# Editing a minibinder against Rhodococcus SigD

The target is the RNA polymerase sigma factor SigD from Rhodococcus.

Target sequence: MTTDGRASGLGVGGTSSGFMACDLARSVAAGDAAALPLLLRDLHPAVSAYSRARARNVGHPFSEADRLALDACRSILAALASPSGADLPFLRLAYSLAAETADTRFAVRRDAPLTRLQQDILILRTIVGLDPEQTAVAMALSPRRVRVEQHAALSSLRAA

Starting binder: MSFKEYAKKFSSSDEIVEFATKIVLNYFFPDDKDKKEAEELVKTVSSNLKKQLEEDLELEKEE

Backbone model:
């Protein structure tokens, strides 16, 4: 793993957020080869964190999650060049494809105390580190809904 | 359960963050045996939850 530099991923601690990744995604879609490594520097850690949480929750190793994270990143990059992908906010595109890729291998536990929505909100908010506005864009929700569902999810996990 | 009701069960913000961190990690990484990665996950999740608690308290002031 690379150390945290001055331009770490989707965090808010003086590094680029979903805002800068959206600009980089537009540059990559336009064919700017120099933007690609910069976009992946932000994107890959986020997709990897999401995939690892999905994998370990159902007993799969980090190595399998990391393979799927690379597959998801490839899908996201391919979709940036497509007409359907170009109509979506970048975070929505990235989340949708990361979740679809994880779904190919990592079933959602049916005995879990959380809804699928709550599970993904917790991953994005607490493990990936997206703020409520970014999570809302990614999941096509309101920021208020994101906050409400996260609190409900934590309450459900405490009661379990 | 509202955040205010949730917080009444704890004596400090640090206690709330520590407890919520353990709940999240136990749920998503139940059999993680790699201590180095576990330590980094605790740090990441704890930092994110602390920031979120601060955000939630700001929202309560606005309501």
């Amino acid at each position: 793993m690379t150390t945290d530099g001055r331009a770490s991923g989707l965090g808010v601690g003086g590094t680029s957020s979903g805002f800068m990744a959206c600009d980089l995604a537009r540059s990559v879609a336009a064919g700017d080869a120099a933007a690609l490594p910069l976009l992946l520097r932000d994107l890959h850690p986020a997709v990897s964190a999401y995939s690892r949480a999905r994998a370990r929750n159902v007993g799969h190793p980090f190595s399998e999650a990391d393979r799927l994270a690379l597959d998801a990143c490839r899908s996201i990059l391919a979709a940036l060049a497509s007409p359907s992908g170009a109509d979506l906010p970048f975070l929505r595109l990235a989340y949708s494809l990361a979740a679809e890729t994880a779904d190919t291998r990592f079933a959602v536990r049916r005995d879990a105390p959380l809804t699928r929505l709550q599970q993904d909100i917790l991953i994005l908010r607490t493990i990936v580190g997206l703020d409520p506005e970014q999570t809302a864009v990614a999941m096509a929700l309101s920021p208020r809904r994101v906050r409400v569902e996260q609190h409900a999810a934590l309450s459900s996990l405490r009661a379990a | 359960m509202s955040f205010k009701e949730y917080a009444k069960k704890f004596s400090s913000s640090d206690e709330i963050v520590e407890f919520a961190t353990k709940i999240v990690l136990n749920y998503f990484f139940p059999d993680d045996k790699d201590k180095k990665e576990a330590e980094e996950l605790v740090k990441t999740v704890s930092s994110n939850l602390k920031k979120q608690l601060e955000e939630d308290l700001e929202l309560e002031k606005e309501e």

All structures and binding outcomes here are computed, and none has been checked by experiment.

## F3->H

Binder F3, in the first helix, rests against target H151. Is histidine here predicted to harm or help the complex?

Result: Neither; roughly neutral. H3 makes no lasting contact, suggesting that this packing matters little. The starting binder remains the working design.

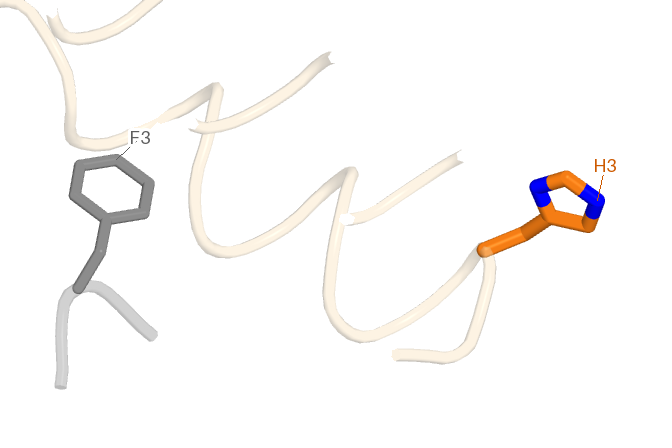
F3->H, with the old side chain gray and the new one orange; target residues, blue elsewhere, are too distant to appear. The close-ups each come from a single predicted structure, whose polar contacts are dashed; the discussion ignores those that don't recur across predictions.

## D32->V

Binder loop residue D32 only grazes target R56 and F62. Is the valine variant expected to hold on more tightly?

Result: Seemingly yes. V32 packs against target F62, and binder D31 gains a salt bridge to target R56. A nonpolar side chain probably suits the aromatic ring better than a carboxylate. The working design adopts the edit.

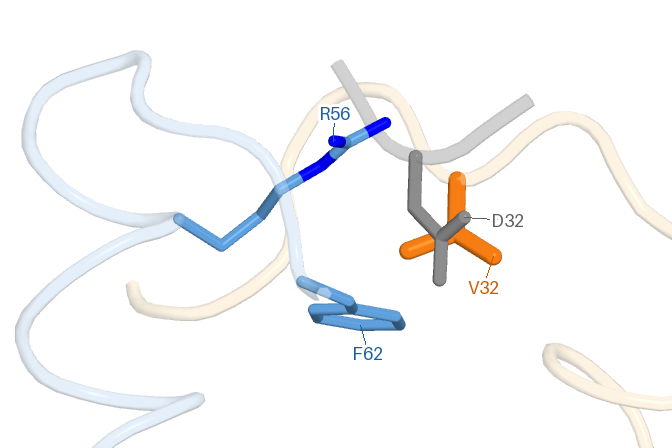
D32->V beside target R56 and F62.

## E60->S

Binder E60, in the second helix, has no stable target partner. Does serine favour or disfavour predicted binding?

Result: It does neither. S60 also lacks a partner, and E60 stays.

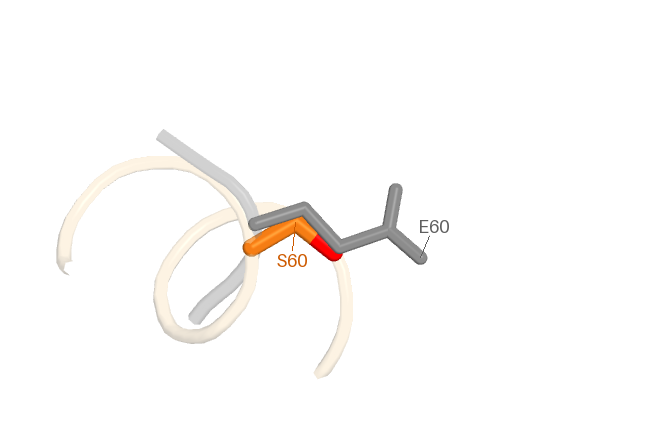
E60->S, with no target residue near enough to show.

## F28->K

Binder F28 ends the first helix among target A53, Q119, L122, I123 and I127, sharing a backbone hydrogen bond with target N57. What is the modelled consequence of lysine?

Result: Greatly reduced binding. No reliable bound arrangement emerges, plausibly because burying a charge in this largely hydrophobic pocket is costly.

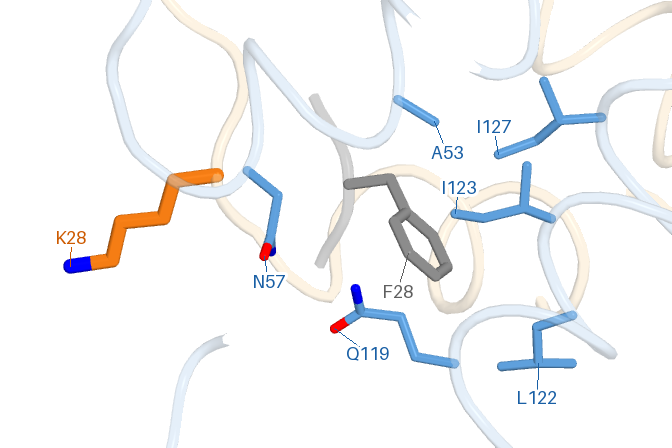
F28->K overlaid on the earlier pose, among target A53, L122, I123 and I127.

## F28->Y

Tyrosine adds a hydroxyl to the binder ring in that same pocket. Is it predicted to be harmful or helpful?

Result: Harmful. Y28 keeps most of the packing and hydrogen-bonds to the backbone of target Q119, while binder E55 loses its salt bridge to target R125. The new bond may not repay the cost of burying a hydroxyl.

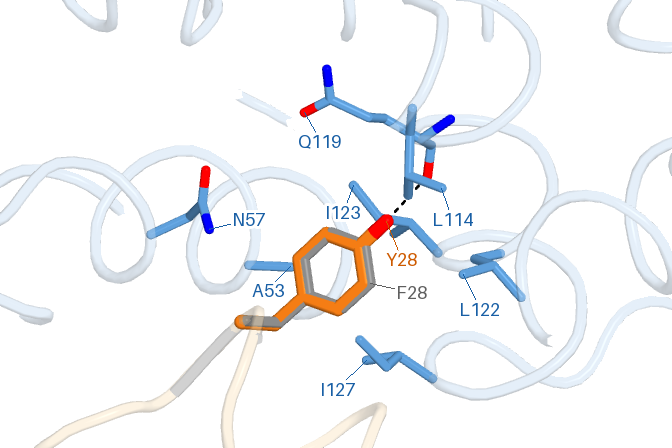
F28->Y among target Q119, L122, I123 and I127.

## Y27->N/L49->I/Q52->E

Binder Y27, in the first helix, touches target N57, R109, A112, P113, L114 and L157. In the second helix, binder L49 meets target T126, and binder Q52 hydrogen-bonds to target Q150 and the R125 backbone. Does this variant grip more tightly in the model?

Result: Seemingly not; its grip loosens. N27 hydrogen-bonds to target R56 and R109 but gives up most of the ring's packing. I49 still meets T126, while E52 keeps only Q150. Lost packing may contribute, though the edits' effects cannot be separated.

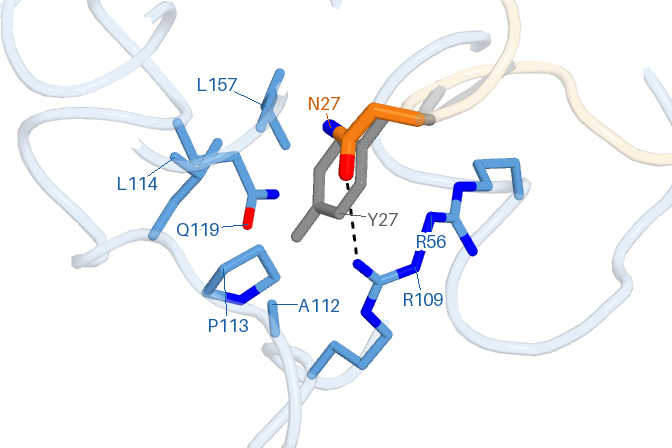
Y27->N near target R56, R109, L114 and L157.

## E37->D

Binder E37, in the second helix, lies against target F62. Does a shorter acid favour or disfavour computed binding?

Result: It does neither. D37 still reaches F62, so the extra length seems dispensable. E37 stays.

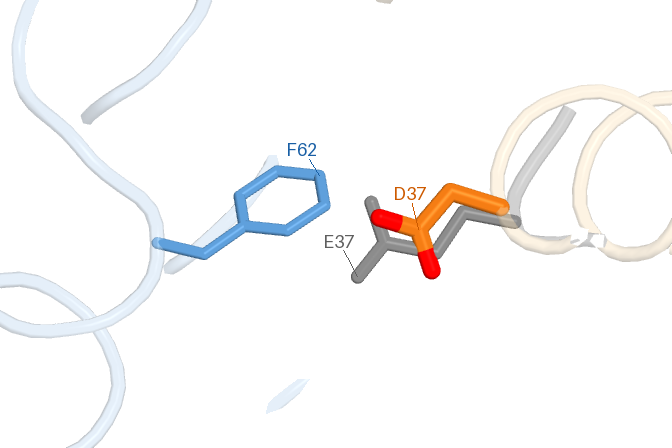
E37->D beside target F62.

## Y6->F

Binder Y6, in the first helix, hydrogen-bonds to target R158. What is the predicted consequence of removing its hydroxyl?

Result: Essentially unaltered binding. F6 leans on R158 instead, perhaps offsetting the lost bond. The working design keeps Y6.

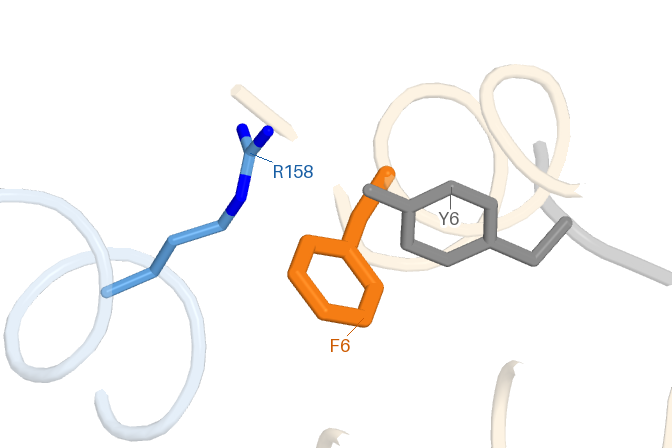
Y6->F beside target R158.

## N48->Q

Binder N48, in the second helix, touches target T126 and hydrogen-bonds to its backbone. Is glutamine expected to harm or help?

Result: It harms the complex. Q48 touches target T126 and G129 but loses the hydrogen bond, and binder D31 loses its salt bridge. The extra methylene probably carries the amide out of position.

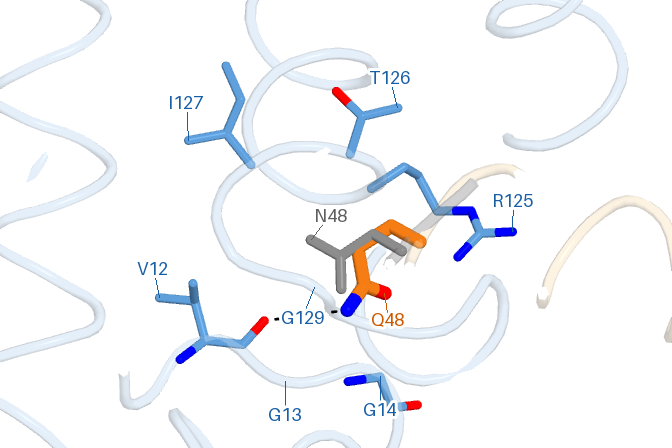
N48->Q near target T126 and G129.

## Y27->G

Glycine removes the binder ring that spans target R109, A112, P113, L114 and L157. Is this variant predicted to hold on more tightly?

Result: Seemingly not; its hold weakens. G27 merely brushes target N57. Lost packing and a more flexible helix are both plausible causes.

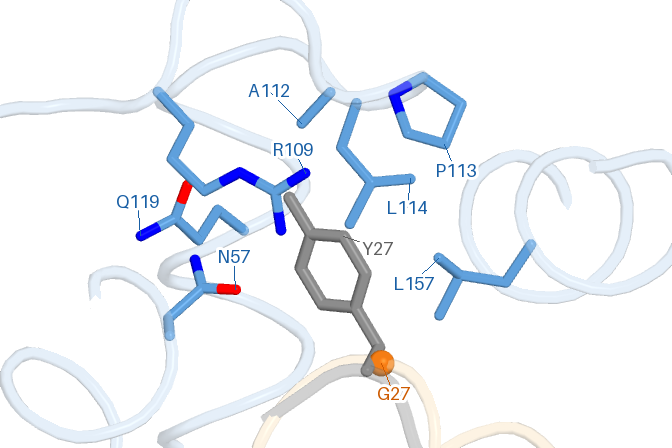
Y27->G with target N57, R109, L114 and L157.

## F19->E/Y27->F/D56->Y

In the first helix, binder F19 lies against target R158, and binder Y27 covers the patch around target L114. In the second, binder D56 skims target H151. Do these edits favour or disfavour modelled binding?

Result: They favour it. E19 forms a salt bridge with R158, F27 retains much of the ring packing, and Y56 has no settled contact in this model. Charge pairing may help, but no edit can be credited alone. All three join the working design.

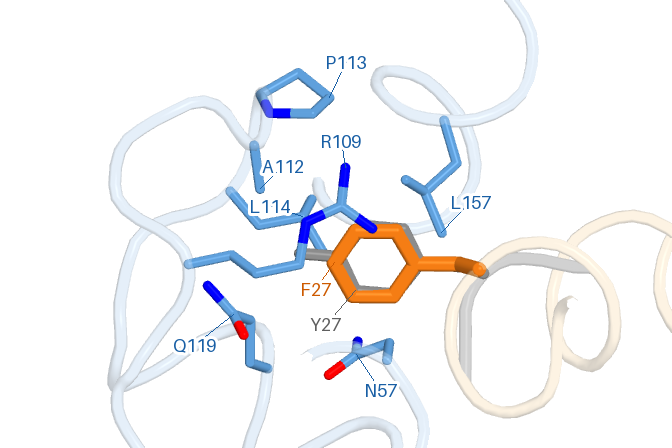
Y27->F among target R109, A112, L114, Q119 and L157.

## F29->L

Binder loop residue F29 nestles among target R52, A53, R56, F62 and I127. What is the computed consequence of leucine?

Result: Sharply reduced binding. L29 loses A53, and neighbouring binder P30 and D31 lose contacts with R56. Leucine probably cannot replace the ring's broad, flat surface.

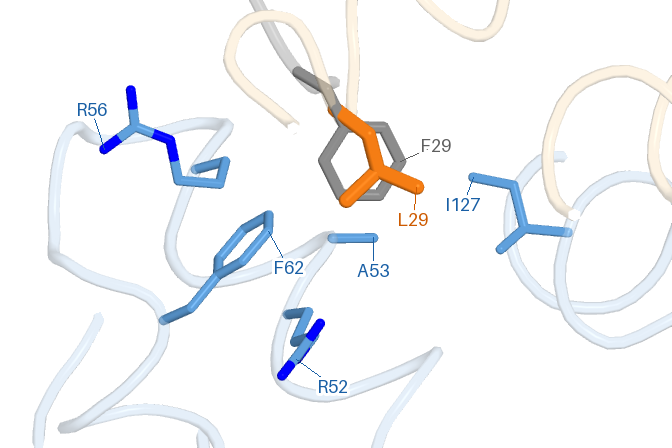
F29->L among target R52, A53, R56, F62 and I127.

## A20->L

Binder A20, in the first helix, makes no consistent target contact. Is leucine predicted to be harmful or helpful?

Result: Helpful. L20 reaches target L154 and R158, and binder E55 regains its salt bridge to target R125. The larger side chain likely fills space that alanine leaves empty. The edit is carried forward.

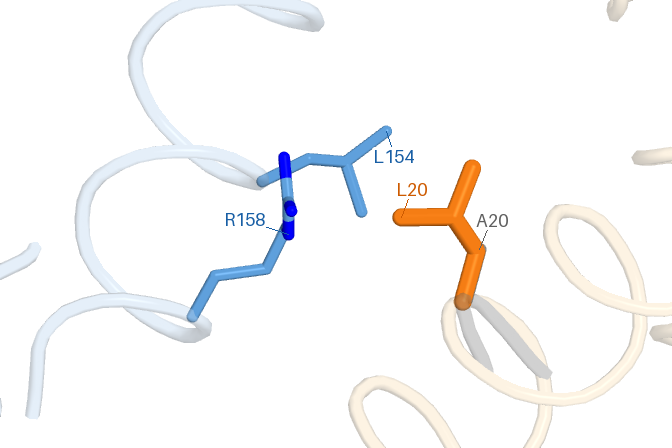
A20->L beside target L154 and R158.

## F28->L

Binder F28 still occupies the pocket lined by target A53, N57, Q119, L122, I123 and I127. Does leucine tighten the modelled grip?

Result: Seemingly not; the grip loosens. L28 keeps the backbone bond to N57 but packs against only I123 and I127, apparently underfilling the pocket.

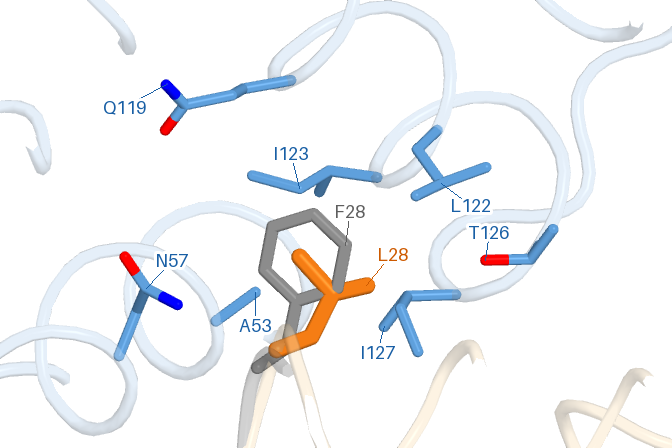
F28->L among target A53, N57, L122, I123 and I127.

## F29->L with L20 present

Binder F29 touches target R52, A53, R56, F62 and I127 as before. Does leucine favour or disfavour predicted binding in the updated working design?

Result: It strongly disfavours binding. L29 keeps all those partners, so losing A53 cannot explain both outcomes. Binder E19 loses its salt bridge, and binder L20 leaves target L154. The ring's shape may matter, though the local contacts do not settle why.

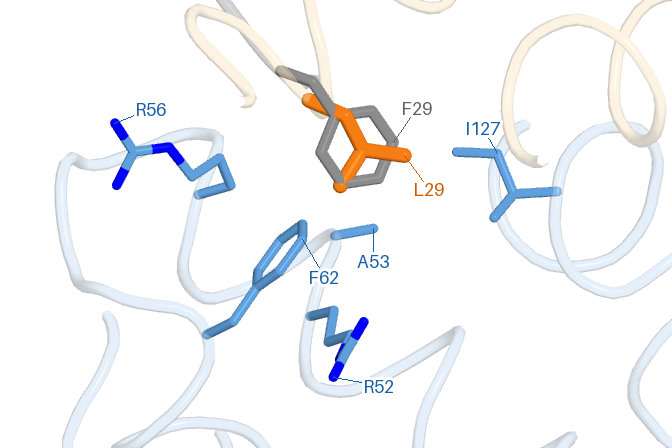
F29->L surrounded by target R52, A53, R56, F62 and I127.

## D14->N/E40->K/L41->Y

Binder D14, in the first helix, and E40 and L41, in the second, lack persistent target contacts. What is the expected consequence of editing them together?

Result: Little change in binding. N14 remains unengaged. Y41 hydrogen-bonds to target R52 and touches target F62, while K40 brings a like charge near R52. Attraction and repulsion may cancel. These edits are set aside.

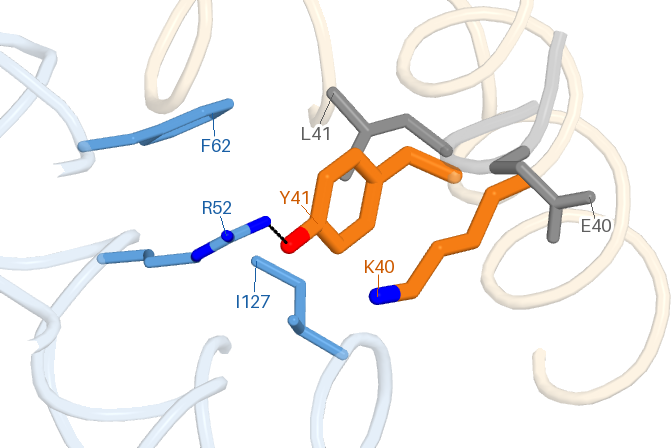
L41->Y and E40->K near target R52, F62 and I127.

## What SigD wants from a binder

The best design carries F19->E/A20->L/Y27->F/D32->V/D56->Y and is predicted to bind far better than the start.

Final binder: MSFKEYAKKFSSSDEIVEELTKIVLNFFFPDVKDKKEAEELVKTVSSNLKKQLEEYLELEKEE

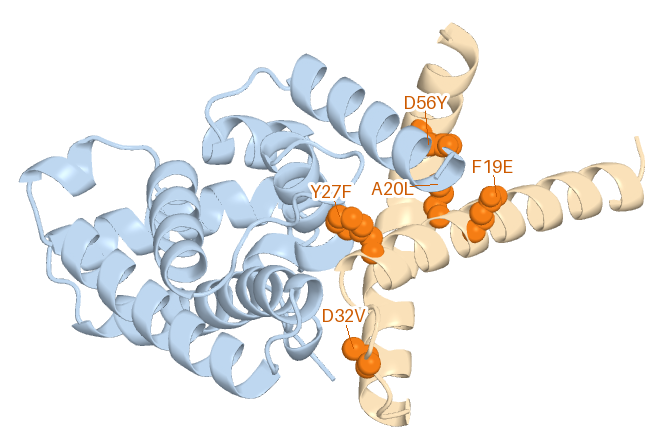
The final complex, with the target pale blue, the binder pale orange and the changed side chains as orange spheres.

The predictions favour an aromatic core at binder positions 27 to 29. Either tyrosine or phenylalanine at 27 covers the patch around target L114. Phenylalanine is preferred at 28, in the pocket around target L122 and I123, and at 29, against target R56 and F62.

Around that core, they favour nonpolar side chains that reach the target, leucine at binder position 20 and valine at 32, plus the short amide of binder N48 for the backbone of target T126. An acid at binder position 19 complements target R158, and binder Y56 reaches target H151, L154 and R158 in the final model, though neither edit is tested alone.

The predictions argue against lysine, tyrosine or leucine at binder position 28, leucine at 29, removing the ring at 27, and lengthening the amide at 48.